Q: The target is bacterial large ribosomal subunit protein uL30.

Target sequence: MTSVNPKSIKVTLVKSVNGQIQRHRATVRGLGLRRIRDTVTVADTPEIRGMIRSSIHLLKVEEQK

Starting minibinder: PLLDPDRLLSDRELDRYAARVEAAAARVPDDEAGELYRPFLAAFRAQRRLFRELRRSGKASPRELRSVRRTISNGIAAMLDYLAENR

Modelled complex:
Amino acid sequence: MTSVNPKSIKVTLVKSVNGQIQRHRATVRGLGLRRIRDTVTVADTPEIRGMIRSSIHLLKVEEQK
Amino acid sequence: PLLDPDRLLSDRELDRYAARVEAAAARVPDDEAGELYRPFLAAFRAQRRLFRELRRSGKASPRELRSVRRTISNGIAAMLDYLAENR
Repeated sequence: MTSVNPKSIKVTLVKSVNGQIQRHRATVRGLGLRRIRDTVTVADTPEIRGMIRSSIHLLKVEEQK
Repeated sequence: PLLDPDRLLSDRELDRYAARVEAAAARVPDDEAGELYRPFLAAFRAQRRLFRELRRSGKASPRELRSVRRTISNGIAAMLDYLAENR
């Protein structure tokens, strides 16, 4: 059963979205993050990695092997 | 009308809100507004797929399932707010 674990990434919001352009604010909210220190588990897909990269200056990323 | 981001949605509620998000996405034009919305939609679909895969595996912890379900719920709320602000 563990052999079918989907790839995922843990993402934490570490800086406020205030003062960011709408695209960056929307990206953070789209990842499911609401407030500083929220941590979410997101799918490890090219689309989500692109969102993370777009707002990486606000995020802390913990890869899961 | 906004979702309570701290409330876990049931499977039925997730399906209902997912259908609303998909219907709203179909109305987003293929222009600059659509380019801003598409990453949201892609992330939403990926998160729903992740949730289904984890539940089907039978090995995901209740905490892990709650975390992914909460992410989907918050993502729905964010997408609905974004559409309301940009329409």

All structures and binding effects here are computed predictions, not measurements.

The binder's D6, in a loop, forms a salt bridge with target R34. Is the target predicted to be bound less tightly after D6E?

A: No, about equally tightly in the prediction. E6 pairs with target R35 instead, so the longer acid seems to trade one salt bridge for another. The starting design remains the reference, the best so far, on which each new design is built.

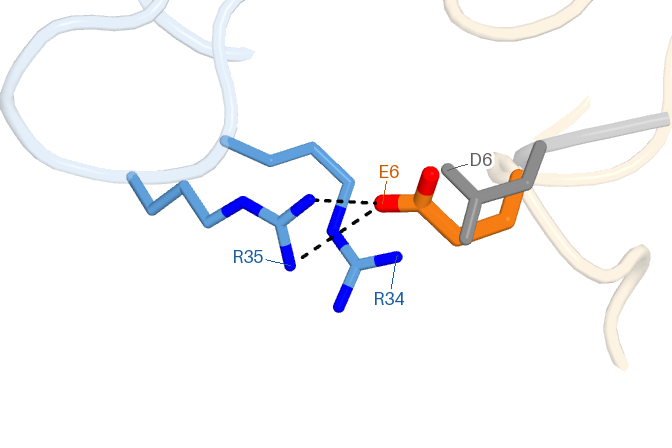
D6E beside target R34 and R35, with the old side chain gray, the new one orange and target residues blue. These views use one predicted model apiece and draw its polar contacts as dashes; only those that persist from model to model count as bonds in the text.

Q: In helix 3, the binder's A78 rests against target R29. Does A78K leave predicted binding unchanged?

A: Yes, essentially, and the swap is not kept. K78 finds no steady partner, perhaps because lysine and arginine repel. Binder P5 also loses target R34, and binder N74 loses target G32, at little apparent cost.

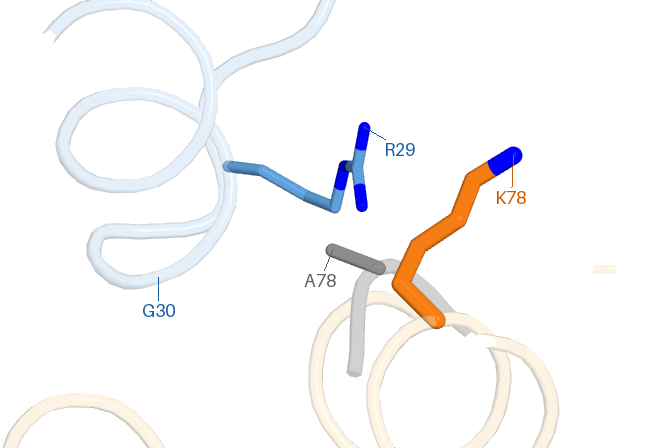
A78K with target R29 and G30.

Q: In helix 2, binder L50 touches target P6, V42 and A43, and L54 meets the same proline. In helix 3, N74 hydrogen-bonds to the backbone of target G32. If the binder carried L50D/L54A/N74D, would its modelled binding get stronger?

A: No, it is predicted to weaken greatly, with no reliable placement on the target. Putting a charge into a nonpolar contact while trimming its neighbor is a plausible cause, but the three swaps cannot be separated. The reference stands.

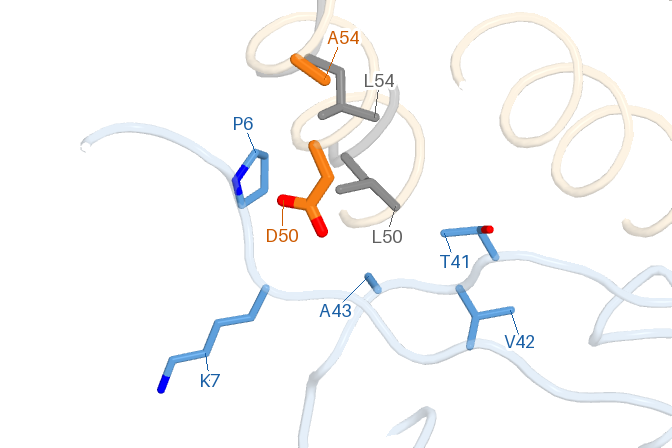
L50D and L54A laid onto the earlier design's pose, near target P6, V42 and A43.

Q: Binder P39, in helix 2, lies against target M51. How does P39A look for binding?

A: Promising: predicted binding improves, and this becomes the reference. A39 only grazes target M51, so contacts don't explain the gain. Alanine may steady the helix, since it supplies the backbone hydrogen-bond donor that proline lacks.

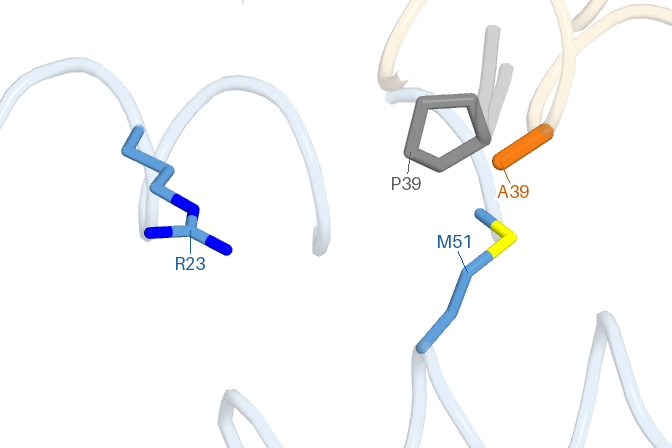
P39A with target R23 and M51.

Q: Binder L54 touches target P6. In helix 3, E64 grazes target T41 and Q64, while the binder's Y82 has no steady partner. Should we expect looser binding after L54Y/E64K/Y82G?

A: Yes, modelled binding is looser, so the swaps are dropped. Y54 keeps target P6 and hydrogen-bonds to target S8, K64 skims target T41, and G82 has no partner either. Binder A46 gains target T45, binder T71 moves from target V40 to L31, and binder L50 loses target S8. Glycine may destabilize helix 3, though its effect is not isolated.

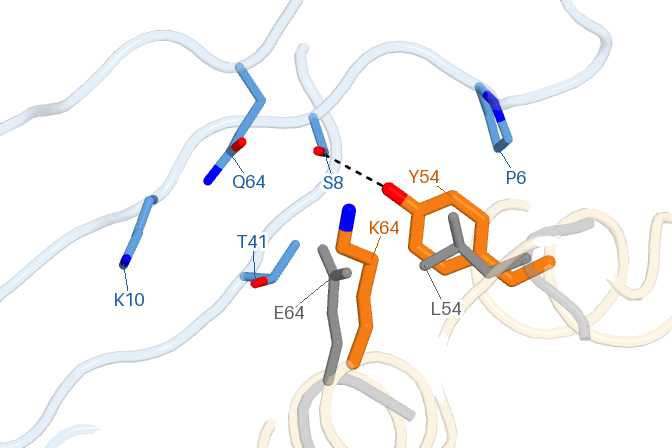
L54Y and E64K with target P6, S8, T41 and Q64.

Q: In helix 2, binder A46 brushes target A43, T45 and I48, and binder Q47 hydrogen-bonds to the target backbone at T41 and A43 while touching V42. Binder E85 hydrogen-bonds to target Q22. Does A46V/Q47F/E85F leave binding unchanged?

A: No, predicted binding falls steeply, and the reference stays. The binder's position becomes too uncertain to read contacts from. Phenylalanine cannot make glutamine's hydrogen bonds, which may matter, but either of the other swaps could contribute.

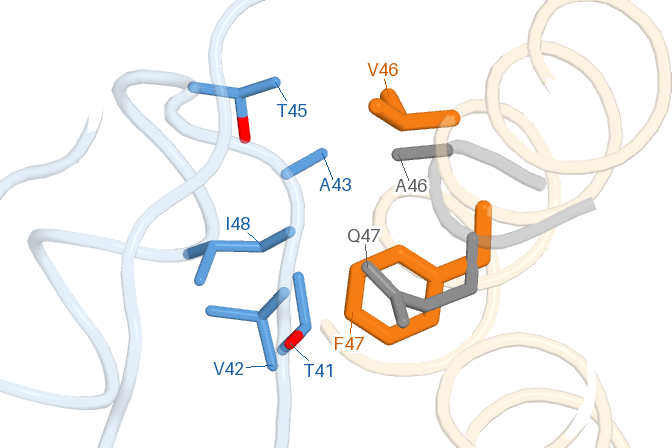
Q47F and A46V with target T41, V42, A43, T45 and I48.

Q: Binder L50 now contacts target P6, S8, V42 and A43. Nearby, binder E53 touches target P6, and in helix 3, T71 touches target V40. Would L50R/E53D/T71E strengthen binding?

A: No, computed binding is far weaker, with no dependable pose, and the design is set aside. Charges at binder positions 50 and 71 may be costly to bury against largely nonpolar target residues, although no single swap can be blamed.

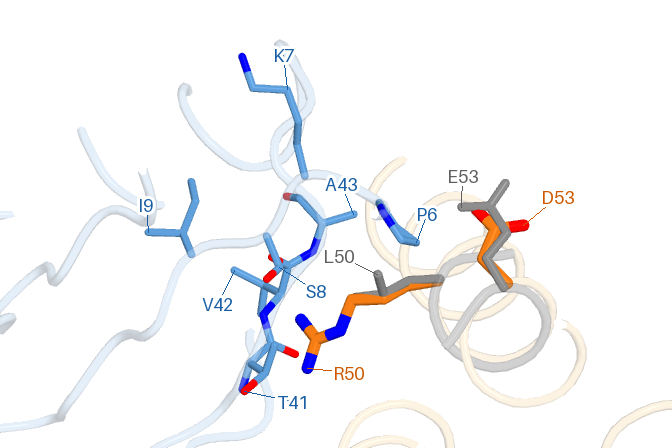
L50R and E53D laid onto the earlier design's pose, near target P6, S8, V42 and A43.

Q: How does T71Y alone look, replacing the binder threonine that touches target V40?

A: Very poor: predicted binding deteriorates sharply, and no convincing bound arrangement emerges. The likely reason is space, as a ring may not fit where helix 3 approaches the target. The reference keeps T71.

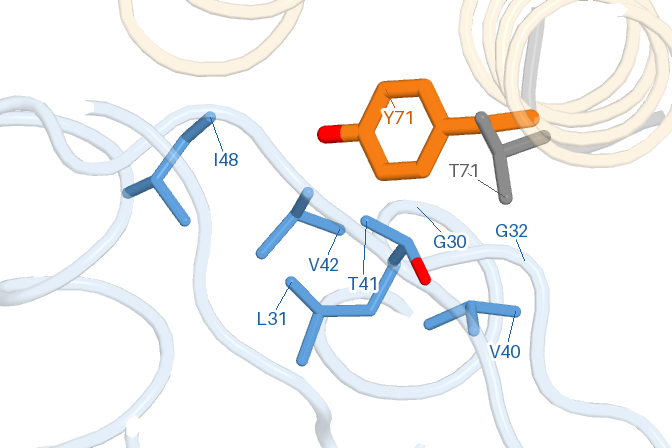
T71Y with target L31, G32, V40 and V42.

Q: Binder A46 lies just within reach of target A43, T45 and I48. Will the target be held less tightly after A46S?

A: No, the predicted hold is about the same, and the reference is unchanged. S46 makes the same faint contacts, suggesting that a small polar side chain fits but adds little.

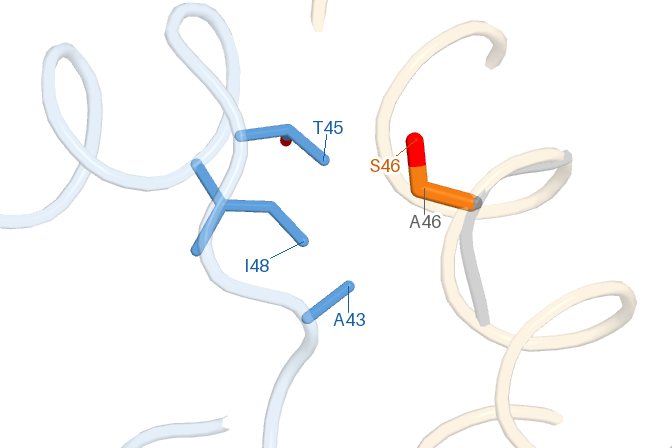
A46S with target A43, T45 and I48.

Q: Binder D6 pairs with target R34, binder L50 covers the patch around target P6 and V42, and binder T71 meets target V40. Does D6T/L50N/T71W leave binding as it is?

A: No, modelled binding drops a long way and the pose is unresolved, so none of these is kept. Tryptophan at 71 would fit the crowding suggested by tyrosine, but removing the acid at 6 and making 50 polar could also hurt.

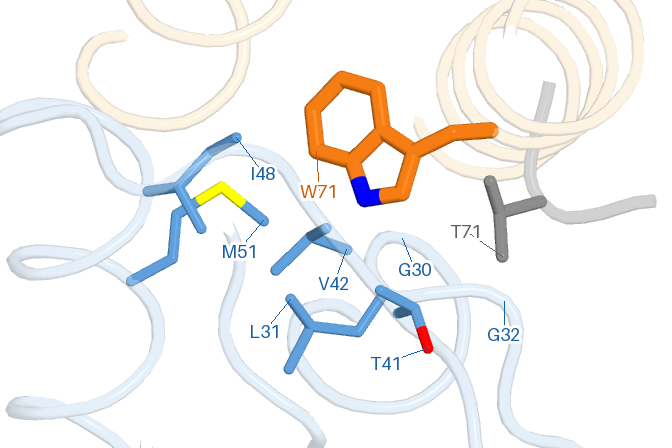
T71W with target G30, L31, G32, V42 and I48.

Q: Binder Q47 hydrogen-bonds to the backbone of target T41 and A43 and leans on target V42. If the binder carried Q47V, would binding get stronger?

A: No, it is expected to weaken instead, so Q47 stays. Valine retains the contact with target V42 but loses the hydrogen bonds. Binder S67 picks up a bond to the backbone of target T41, apparently too little to replace the glutamine amide.

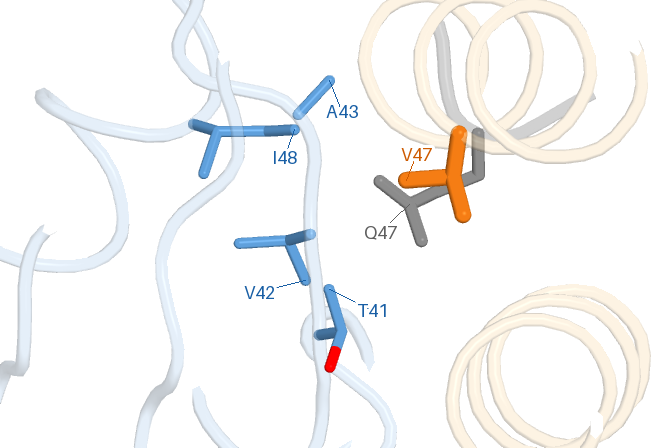
Q47V with target T41, V42, A43 and I48.

Q: In helix 2, binder A42 sits against target E47. How does A42F look for binding?

A: Poor; predicted binding declines, and the reference keeps alanine. F42 still meets target E47 and gains no other partner. A bulky hydrophobic ring is probably a bad match for that charged spot.

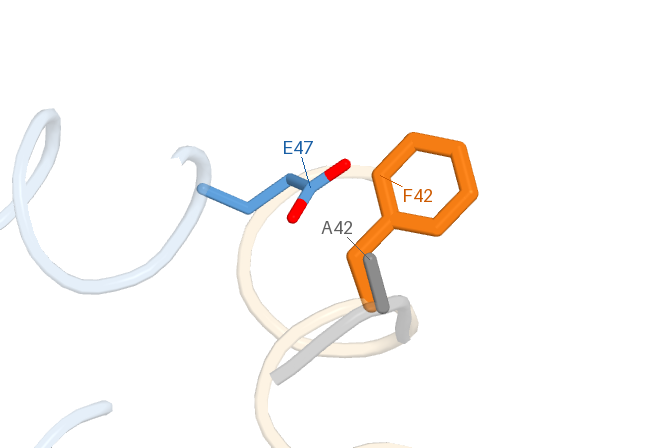
A42F beside target E47.

Q: The binder's loop residue P5 only brushes target R34 in the reference. Will binding be looser after P5Y?

A: No, it is computed to be about as tight, and the swap is not adopted. Y5 lies more fully against target R34, while binder L50 loses target S8. Aromatic rings often pair well with arginine, but any benefit here seems small or offset.

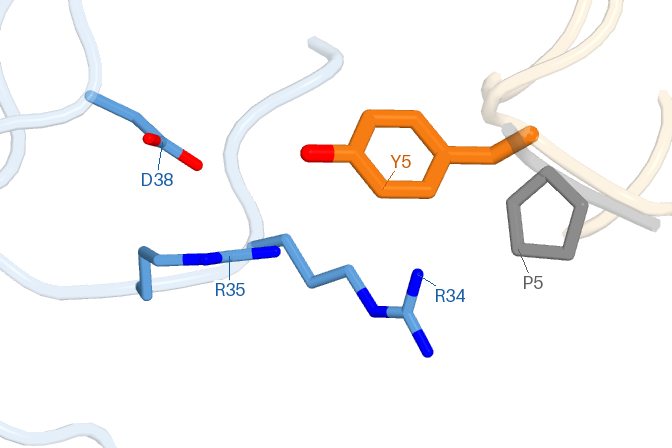
P5Y with target R34, R35 and D38.

Q: Binder K59, in the loop between helices 2 and 3, makes no lasting target contact. Does K59H leave binding unchanged?

A: Yes, predicted binding is much the same, and the reference stands. H59 just reaches target V4, probably too glancing a contact to matter.

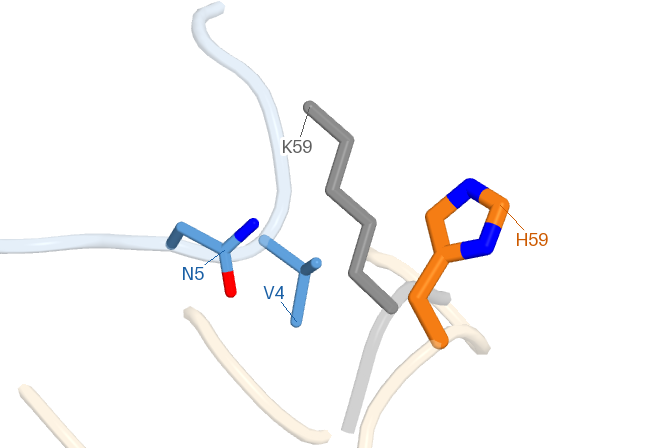
K59H with target V4 and N5.

Q: Binder L50 nestles among target P6, S8, V42 and A43. Would L50Y make binding stronger?

A: No, it weakens in the prediction and is dropped. Y50 holds only target P6 and A43. Binder Q47 loses its bond to target T41, and binder E53 and T71 lose target P6 and V40, respectively. The ring's hydroxyl tip may be hard to accommodate, nudging neighboring contacts apart.

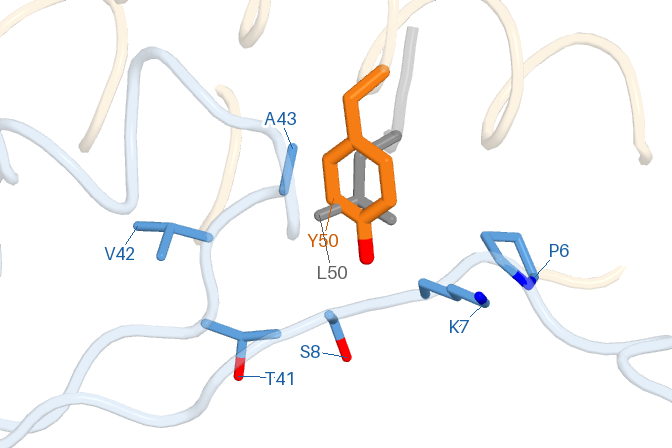
L50Y with target P6, S8, T41, V42 and A43.

Q: Binder G75, in helix 3, has no steady contact with the target. How does G75L look?

A: Promising: modelled binding improves, making P39A/G75L the reference. L75 settles against target G30. The binder's E32 backbone gains a hydrogen bond to target R23, and binder A46 and E64 press against target T45 and T41. The binder gives up T71's contact with target V40, N74's bond to target G32 and D81's salt bridge with target R29. Leucine plausibly fills the space over the target glycine, and it also favors a helix more than glycine does.

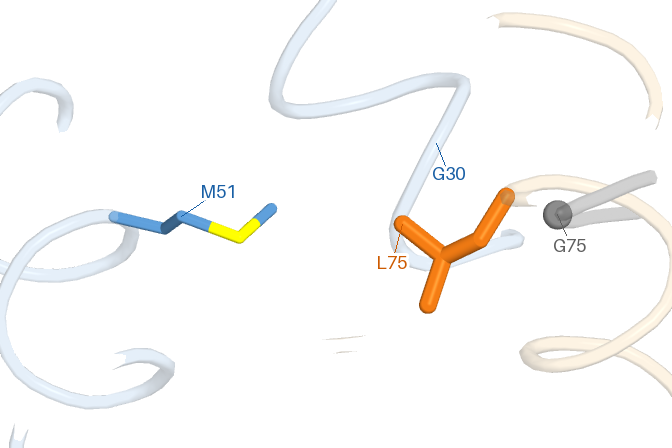
G75L with target G30 and M51.

Q: In this reference, binder Q47 still bonds to the target backbone at T41 and A43 and touches V42. Will the target be bound less tightly after Q47M?

A: Yes, far less tightly by prediction, so glutamine stays. M47 contacts target V42, A43 and I48 but forms no hydrogen bonds. Binder L36 loses target R23, and binder E64 and S67 lose target T41. As with valine, nonpolar contact seems unable to substitute for an amide that satisfies the target's backbone.

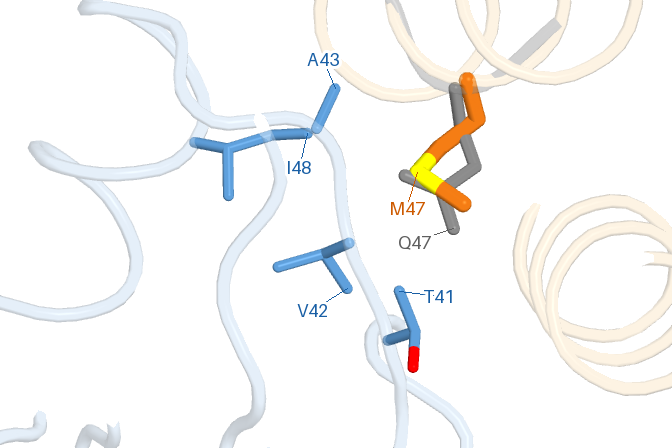
Q47M with target T41, V42, A43 and I48.

Q: Binder L50 touches target P6, S8, V42 and A43, binder E64 rests on target T41, and I72 in helix 3 has no steady partner. Does L50F/E64T/I72L leave binding unchanged?

A: No, predicted binding goes up greatly, and all three swaps join the reference. F50 keeps leucine's partners and adds target T41, which T64 now only skims; L72 remains without a partner. Binder Q47 gains target I48, binder R70 gains target G32, and the backbones of binder L75 and target G30 form a hydrogen bond, though binder E32 loses its bond to target R23. Phenylalanine may fill the patch without tyrosine's awkward hydroxyl, but the credit belongs to the set.

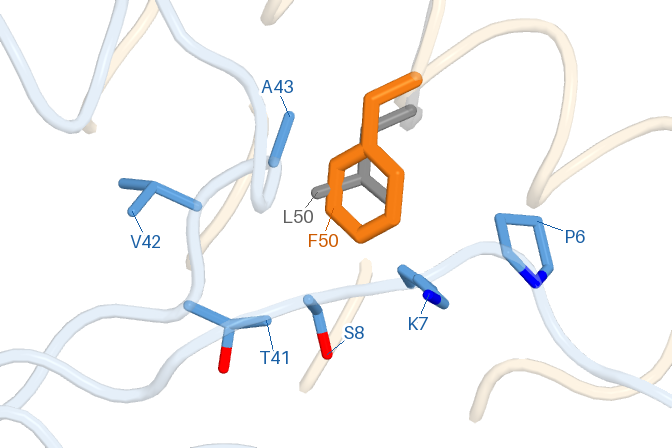
L50F with target P6, S8, T41, V42 and A43.

Q: Binder A46 now lies against target T45 and I48. With A46S in this setting, would binding get stronger?

A: No, it is predicted to stay about the same, so alanine remains. S46 hydrogen-bonds to target T45 and E47 but loses target I48. The new bonds may only repay the cost of taking those polar groups away from water.

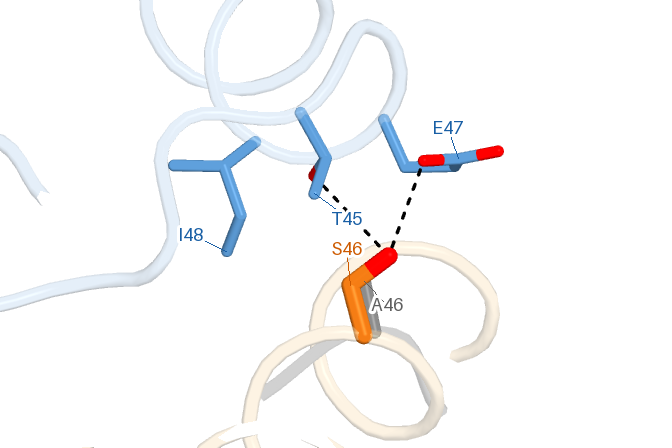
A46S with target T45, E47 and I48.

Q: Which design is the best overall?

A: The one carrying P39A/L50F/E64T/I72L/G75L. It is predicted to bind far better than the start, and its interface is modelled with confidence.

Final sequence: PLLDPDRLLSDRELDRYAARVEAAAARVPDDEAGELYRAFLAAFRAQRRFFRELRRSGKASPRTLRSVRRTLSNLIAAMLDYLAENR

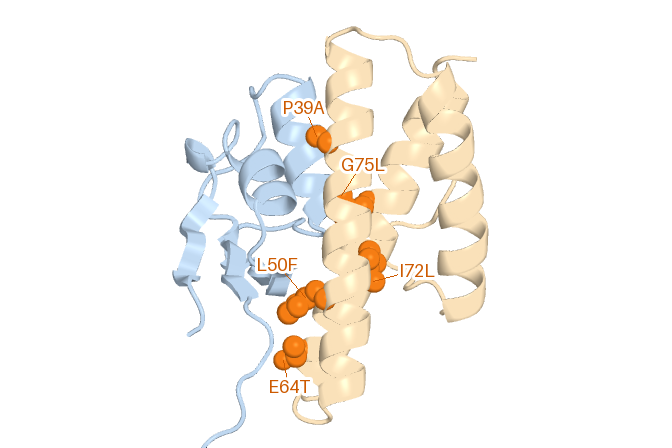
The final complex, with the target pale blue, the binder pale orange and side chains that differ from the start as orange spheres.

Q: What does this target want from a binder?

A: The predictions favor an interface carried by helices 2 and 3, with glutamine at binder position 47 bonding to the backbone of target T41 and A43. Beside it, position 50 suits a hydrophobic side chain over target P6 and V42: leucine serves, and phenylalanine does best in company with T64 and L72. They also favor alanine over proline at 39, a compact threonine at 71, and leucine at 75, against target G30 and M51. Binder F40 adds nonpolar contact with target A26, T27 and M51, and binder D6 and D81 pair with target R34 and R29, though their individual worth is unsettled.

The predictions argue against nonpolar replacements at binder position 47, large rings at 42 or 71, and tyrosine at 50. Charged or small polar residues at 50 also look risky, but appear only in combinations. The single swaps at 5, 6, 46, 59 and 78 leave predicted binding about level, even where they add a contact or a hydrogen bond.